Student: The target is an EthD domain-containing protein from Hypocreales: MMKAYYFLWRRTGMDRNEFIDYYEKPHVDLIILNVPKHDDFRRNYPAWDRSNTADPGLPPFDALTAITYESPAKFSEALATFYSQPFNQIVVEDELRFLDRSRMKFVMVDEIIDQVPENEWRPAPVVVEGAKLIRLIRRPAALDAAEFRKAYESLQAPVIRSAVSSFVDYRRNYVRGSDSHNFTTLELQNDLDRHSVVACDLIEELCFASSADADAALRALDSVGVRTPLLTGMLGRSAIICDQRLRAI

The starting nanobody, numbered sequentially along its chain, is: EVQLLESGGGEVQPGGSLRLSCAASGSTGRVILMSWYRQAPGKQREWVSTIMGRPFTLYAESVKGRFTISRDNAKNTLYLQMSSLRAEDTAVYYCARVIRDPGNPGLPYQYWGQGTLVTVKP

In silico complex, binder last:
């Protein structure tokens, strides 16, 4: 499986509801009708007023889109479609109607589904509005990406699982290439690389049966903190309540 | 106009290694991504590998761990290091680039090389 995230900001002069309406109908229709996809295409819309945003860092984004492909070959096919003419020109023109493309960020991730073997994949459940929590985490400066993943999986993930036992789905998405302390030194010049990597090492997704469970989980996570000295200096930048959208392909 | 020229193909024994090169010439705009494809006799062209930037390299499952894609920006050259070669790797190998012409908005086009033959003896 191949998974990627796009961090999206709406264009100047557009309110949140206008942005969501445009993304979900004209833009998603354009993508679904023209790009071969399998598996998963999810748009997560932050409810920042219900979220922990006390941490300094990444400016509040308007959407976090998760796309999953069954293989690198399918991802490569989708890239070839996105850059084919005339479709690329059509997509870019459509994006300019609702996005600030200069702020767009892209990351590829290694997904771990909690208590599911790494050689298996399952789609996340469809949840009601406000029943999804996303956390953005940067590793301690003392750990490289591999050390951080090992420590988080063995020491912090069990603490999260114990403290927030109400989740129906829990995923840890480790950002690929986060070992580079110079995210701005990517060598290829393309639209994806030019919008550069987010300074983030882990994107956690927790799904709940209800928005009340997600709110309770947000509060529980605030009190859990970091329970191991090895992860001292880890920054939970945001704990974000999201409205999720999924359309069948 | 952009021209891509592959080299480094040839015959090898099973388990052998080759390094393919793809040099670009002519005026090139902004390179978006670079790829290797291959076409075995009687088969459709298949994707092998893509590089968009470090660390964004992708490999077909059939070549993962055996092939390494890389580039040299100063030489404007794409490489494919192939090791542990197998009979099923026998194919004509093509490089491809997606290049956005300068301008706003520049249109991306995919450019292809002529191909280089790799033969892995039985």

All structures and binding effects discussed here are computed, not measured.

What does Arg30→Trp + Tyr109→Ile do to the nanobody?

Tutor: Predicted affinity decreases. In the starting binder, Arg30 of CDR1 rests against target Gln189 and forms a salt bridge with Asp191, though the target's like-charged Arg194 is nearby. Tyr109 of CDR3 lies against target Gln85. The variant cannot be placed reliably, so blaming the loss of the charge or the tyrosine ring is only an inference.

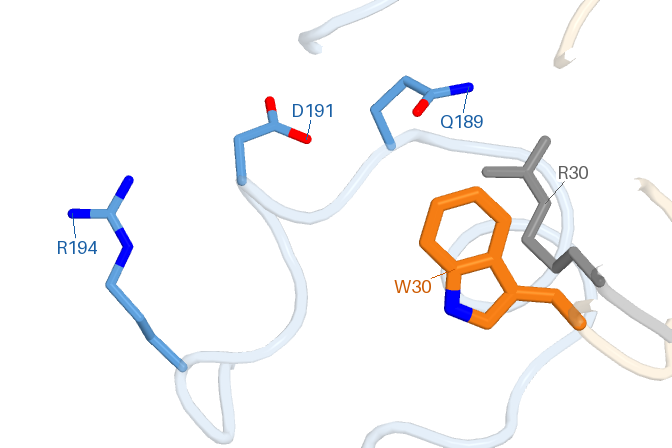
Arg30→Trp is shown near target Gln189, Asp191 and Arg194, with the old side chain gray, the new one orange and target residues blue. Only one of the repeated predictions is pictured each time, with dashes for its possible hydrogen bonds; a bond that most other predictions lack is treated as absent in the text.

Student: How about Phe56→Pro + Leu107→Asn?

Tutor: That pair underperforms the start in silico. Phe56 in CDR2 originally meets target Met108, and Leu107 in CDR3 meets target Gln89. The new contacts are uncertain, but both changes remove nonpolar surface, and proline also constrains the backbone.

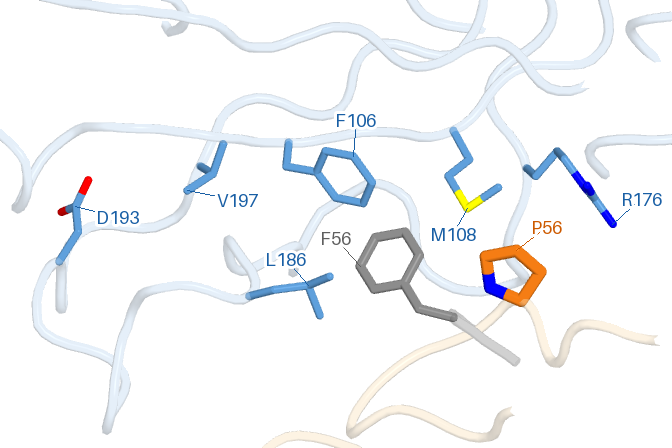
Phe56→Pro is shown with target Phe106, Met108, Arg176 and Leu186.

Student: And Tyr59→Lys + Val98→Gly?

Tutor: It is disfavored by the calculation. Tyr59 in CDR2 only grazes target Pro72, whereas Val98 in CDR3 sits against target Tyr83. Glycine would leave no side chain to meet that ring, a plausible cost, although no dependable geometry emerges and the lysine may contribute.

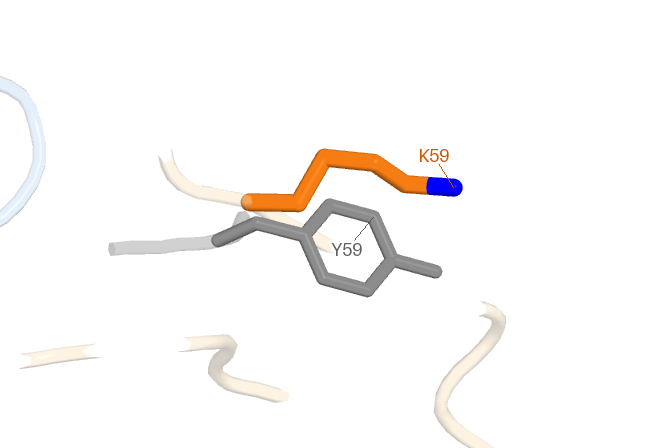
Tyr59→Lys is shown with no target residue near enough to draw.

Student: What happens with Thr57→Val + Leu58→Asp, both in CDR2?

Tutor: They are expected to reduce affinity. Binder Thr57 has no lasting contact, but its neighbor Leu58 nestles against target Met2 and Phe75. Placing a carboxylate beside those nonpolar groups would probably carry a desolvation cost, though the variant's position is unresolved.

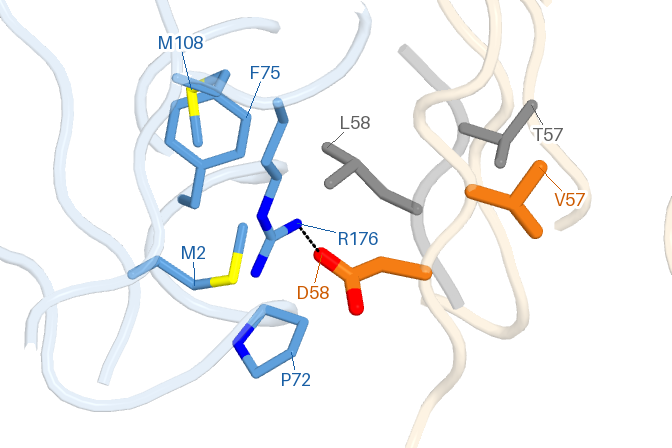
Thr57→Val + Leu58→Asp is shown near target Met2, Pro72, Phe75 and Met108.

Student: How does Arg54→His + Pro108→Leu fare?

Tutor: It is computed to be unfavorable, so the start remains the working design. Arg54 in CDR2 has no consistent partner here. Pro108 in CDR3 fits against target Tyr83 and Asn88 and makes a backbone hydrogen bond to Gln85. Leucine may be too bulky there, but there is no trustworthy model of the variant to check.

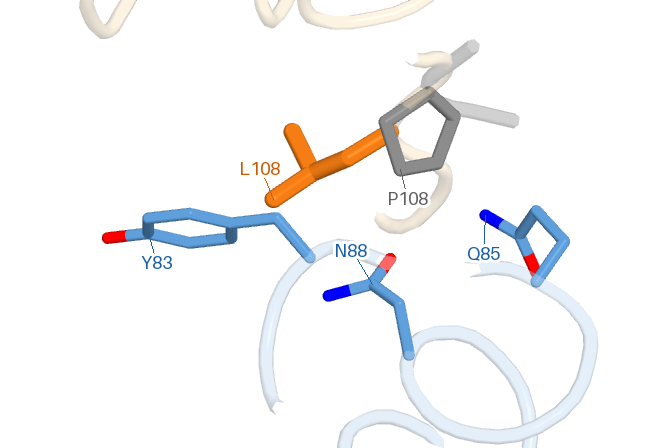
Pro108→Leu is shown beside target Tyr83, Gln85 and Asn88.

Student: What about Val98→Ile alone?

Tutor: Predicted affinity increases, and this becomes the working design. Like valine, isoleucine contacts target Tyr83, and its extra carbon may fill the space beside that helix better. The binder also moves: its Thr50 gains a hydrogen bond to target Ser76, while its Leu33 loses contact with target Tyr83. The benefit may therefore be partly indirect.

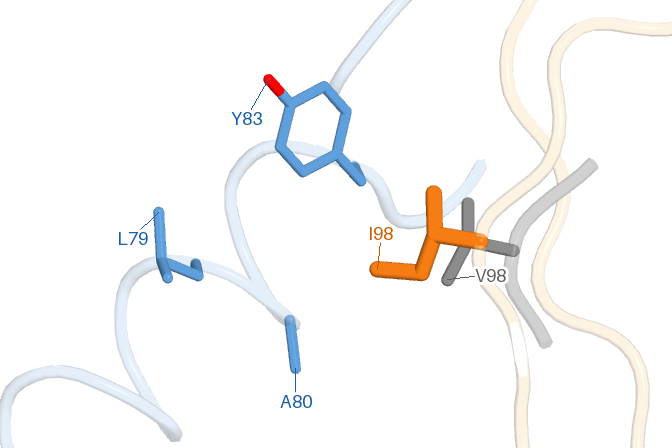
Val98→Ile is shown with target Leu79, Ala80 and Tyr83.

Student: With Ile98 in place, what does Ile51→Val + Gly53→Pro do?

Tutor: It underperforms the working design in silico. Neither CDR2 position steadily touches the target, before or after. However, the binder shifts, and its Pro55 loses contact with target Gly177. Replacing flexible glycine with proline might reshape the loop, but the two changes are not separated.

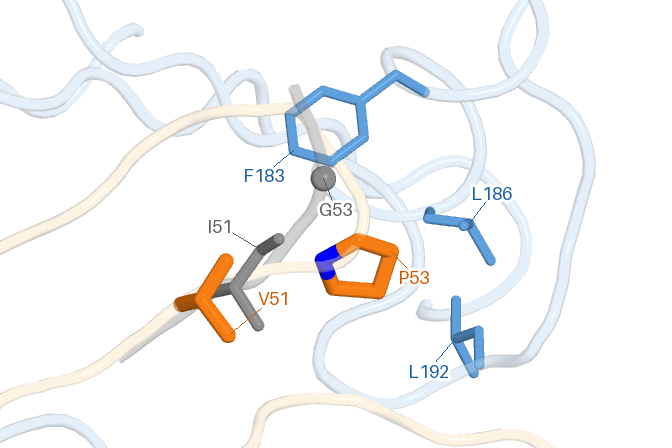
Ile51→Val + Gly53→Pro is shown with target Phe183, Leu186 and Leu192.

Student: And the trial of Val31→Ile + Pro108→Gly?

Tutor: The calculation favors it, and both changes are carried forward. Position 31 in CDR1 has no stable contact with either side chain. Binder Gly108 gives up proline's packing but keeps the backbone hydrogen bond to target Gln85 and adds one to Asn88. As the binder resettles, its Met52 reaches target Phe75 and its Leu107 reaches target Asn88 and Val92, while its Thr50 loses the bond to target Ser76. A more flexible CDR3 may seat more closely.

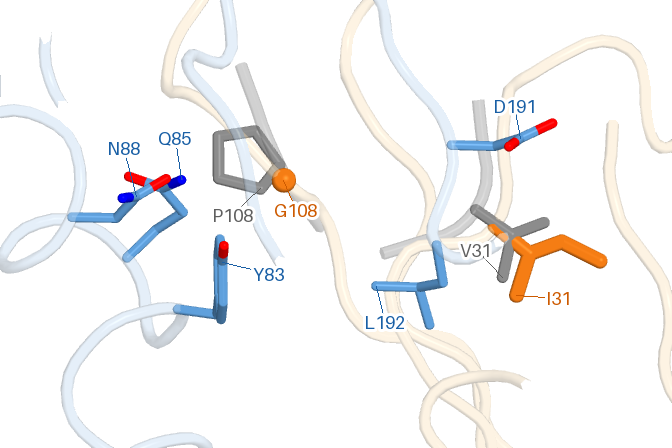
Val31→Ile + Pro108→Gly is shown with target Tyr83, Gln85, Asn88, Asp191 and Leu192.

Student: What does Met52→Tyr give?

Tutor: A large decrease in predicted affinity. Met52 in CDR2 leans on target Phe75, and with tyrosine no convincing bound arrangement appears. A flexible methionine presumably fits where a rigid ring with a polar hydroxyl does not, even beside an aromatic partner.

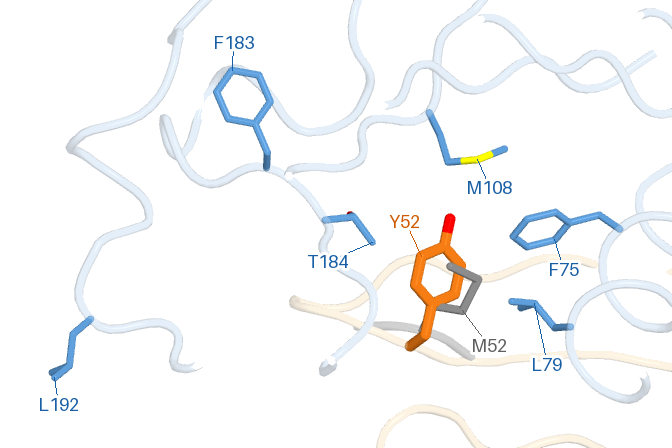
Met52→Tyr is shown among target Phe75, Leu79, Met108 and Phe183.

Student: How about Ile98→Phe + Leu107→Gln?

Tutor: That is strongly disfavored by the calculation. Binder Ile98 contacts target Tyr83, and binder Leu107 spans target Asn88, Gln89 and Val92. Where the replacements would sit is unclear. Phenylalanine could overfill its space, and glutamine could weaken the nonpolar contact with the valine; either may be responsible.

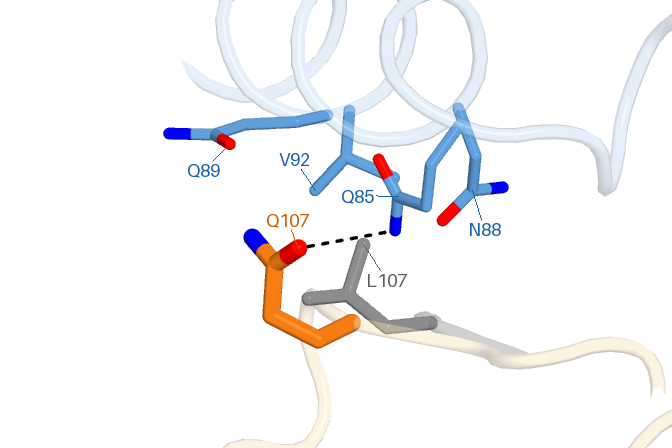
Leu107→Gln is shown near target Gln85, Asn88, Gln89 and Val92.

Student: What is the result of Pro105→Asn + Leu107→His?

Tutor: It is expected to reduce affinity sharply. In CDR3, Pro105 only brushes target Val92 and Arg101, while Asn105 settles against target Leu96. Binder His107 retains target Gln89 and Val92 but loses Asn88, and the binder moves. Those contacts hardly explain so large a drop. Still, every trial with a more polar residue at 107 has fared worse, always alongside another change.

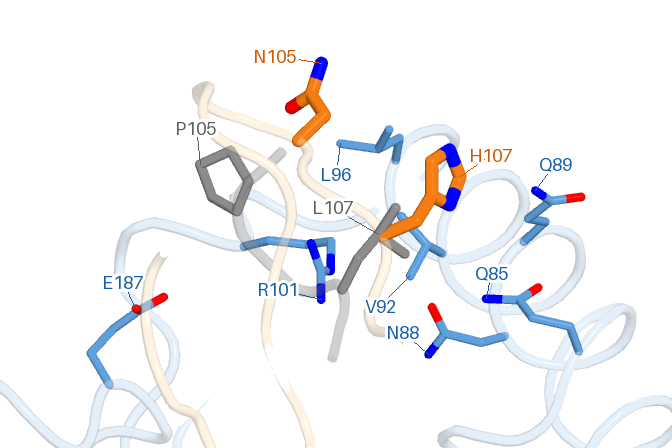
Pro105→Asn + Leu107→His is shown with target Asn88, Gln89, Val92, Leu96 and Arg101.

Student: And Leu33→Ile + Gln110→Tyr?

Tutor: The pair is computed to be unfavorable. Position 33 in CDR1 keeps its contact with target Leu79, and Tyr110 in CDR3 presses on target Ala80, which glutamine scarcely reaches. The binder shifts, but these contacts offer no clear explanation. Added packing does not guarantee a better prediction.

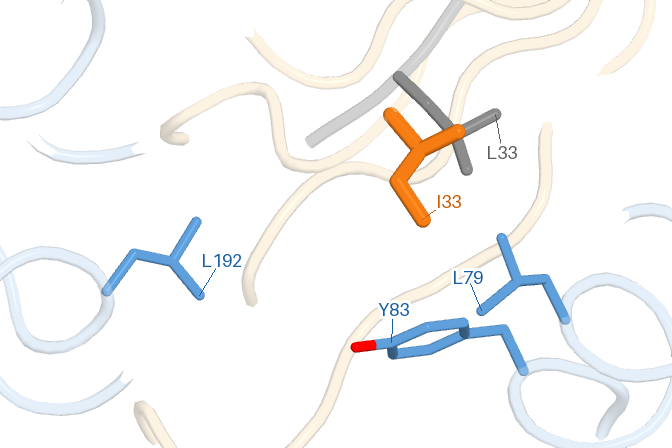
Leu33→Ile is shown beside target Leu79, Tyr83 and Leu192.

Student: What if Ile31→Val restores the original residue?

Tutor: Predicted affinity is essentially unchanged, and the working design keeps Ile31. Valine lightly touches target Glu187, where isoleucine has no steady partner, and binder Arg30 loses its salt bridge to target Asp191 at no evident cost. Since Gly108 is still present, this points to Pro108→Gly as the source of the earlier pair's gain.

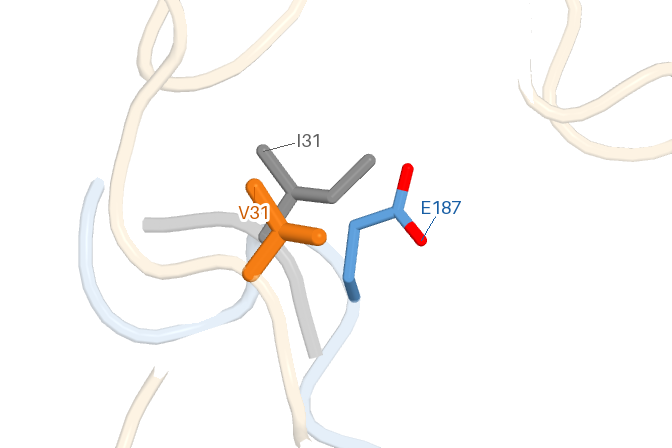
Ile31→Val is shown near target Glu187.

Student: How does Gly106→Leu + Gly108→Ser fare?

Tutor: It outperforms the working design in silico by a wide margin and replaces it. Binder Ser108 keeps the backbone hydrogen bonds to target Gln85 and Asn88, and its hydroxyl bonds to the backbone of Tyr83. Binder Leu106 trades glycine's backbone bond to target Asn88 for glancing contacts with Asn88, Val92, Leu96 and Arg101.

The binder adjusts too: its Thr50 regains target Ser76, its Ile98 reaches target Ala80, and its Leu107 leaves target Asn88. A small side chain that satisfies a backbone polar group is an appealing explanation, but serine cannot be credited apart from leucine.

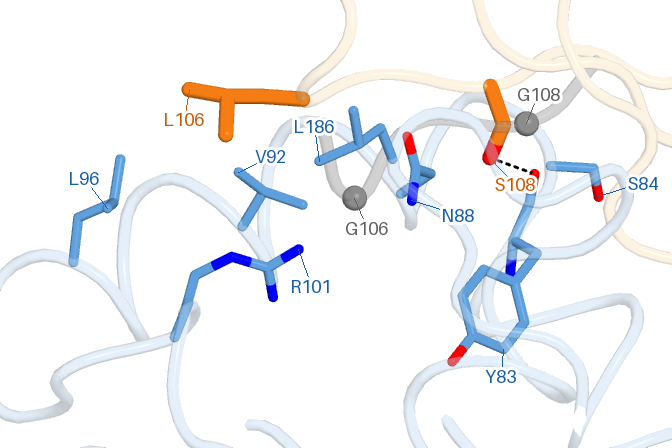
Gly106→Leu + Gly108→Ser is shown with target Tyr83, Asn88, Val92, Leu96 and Arg101.

Student: On that background, what does Met52→Leu + Arg54→Asn do?

Tutor: It is computed to be about neutral and is not adopted. Binder Met52 now lies against target Leu79 and Met108, and leucine preserves both contacts, suggesting that a nonpolar chain of similar size suffices. Binder Arg54 now rests on target Phe183, whereas asparagine only skims Asn182 and Phe183.

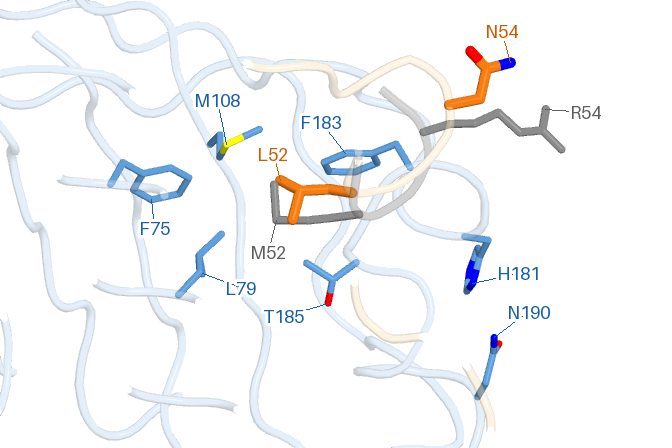
Met52→Leu + Arg54→Asn is shown with target Phe75, Leu79, Met108 and Phe183.

Student: And Arg54→Gly, removing that side chain entirely?

Tutor: The calculation shows no real preference, so Arg54 stays. Glycine loses the contact with target Phe183 and the binder moves, which suggests that this contact contributes little or is easily compensated.

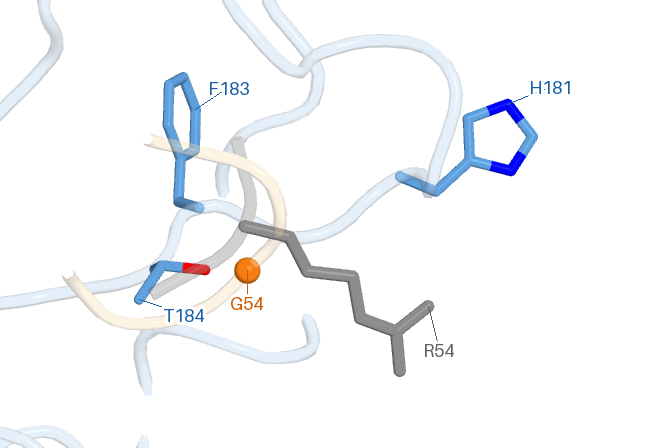
Arg54→Gly is shown near target His181, Phe183 and Thr184.

Student: What about Ser108→Arg + Tyr109→Arg?

Tutor: Predicted affinity decreases steeply. Binder Arg108 keeps the backbone bonds and lies against target Tyr83 and Asn88, but it loses serine's hydrogen bond and brings positive charge near target Arg101. Binder Arg109 hardly reaches target Gln85, which supports the tyrosine, and the displaced binder's Leu107 loses target Val92. Repulsion, crowding and poorer packing could all contribute.

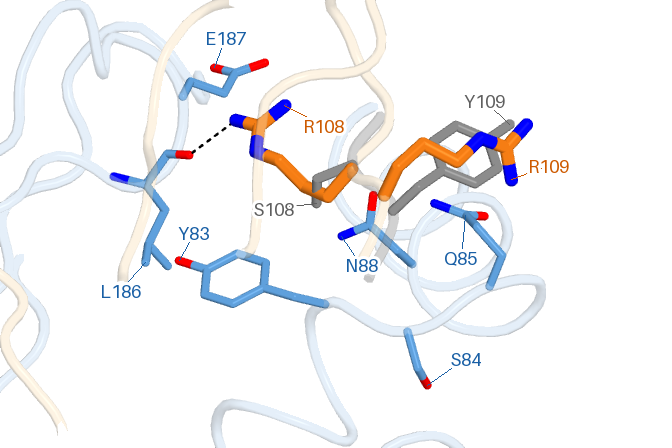
Ser108→Arg + Tyr109→Arg is shown with target Tyr83, Ser84, Gln85 and Asn88.

Student: Which design ranks highest overall?

Tutor: The one carrying Val31→Ile + Val98→Ile + Gly106→Leu + Pro108→Ser. It far outperforms the start in silico, and its interface is modelled with confidence. Its sequence is: EVQLLESGGGEVQPGGSLRLSCAASGSTGRIILMSWYRQAPGKQREWVSTIMGRPFTLYAESVKGRFTISRDNAKNTLYLQMSSLRAEDTAVYYCARIIRDPGNPLLSYQYWGQGTLVTVKP

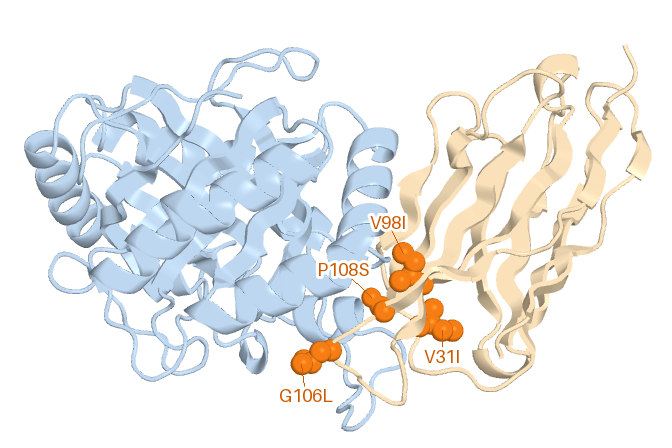
The whole final complex is shown with the target pale blue, the binder pale orange and side chains that differ from the start as orange spheres.

Student: So what does this target want from a binder?

Tutor: The predictions favor a CDR3 fitted closely around target Tyr83, Gln85 and Asn88. At binder position 98, isoleucine beats valine, while variants containing glycine or phenylalanine fall behind. Position 108 does best with a small residue that keeps the backbone hydrogen bonds, particularly serine paired with Leu106. The favored design also retains Leu107 against target Gln89 and Val92, and Tyr109 against target Gln85.

Beside this lies a largely nonpolar patch. Binder Leu33 and Met52 cover target Leu79, binder Met52 and Phe56 meet target Met108, and binder Leu58 meets target Met2, Pro72 and Phe75. The binder's Thr50 and framework Trp47 hydrogen-bond to target Ser76, and its Ile32 touches target Tyr83, though no trial varies them. Binder positions 31 and 54 appear tolerant.

The predictions argue against tyrosine at binder position 52. With less certainty, because the changes come in pairs, they also discourage proline at 53 or 56, a negative charge at 58, polar replacements at 107, bulk at 108, and arginines at 108 and 109.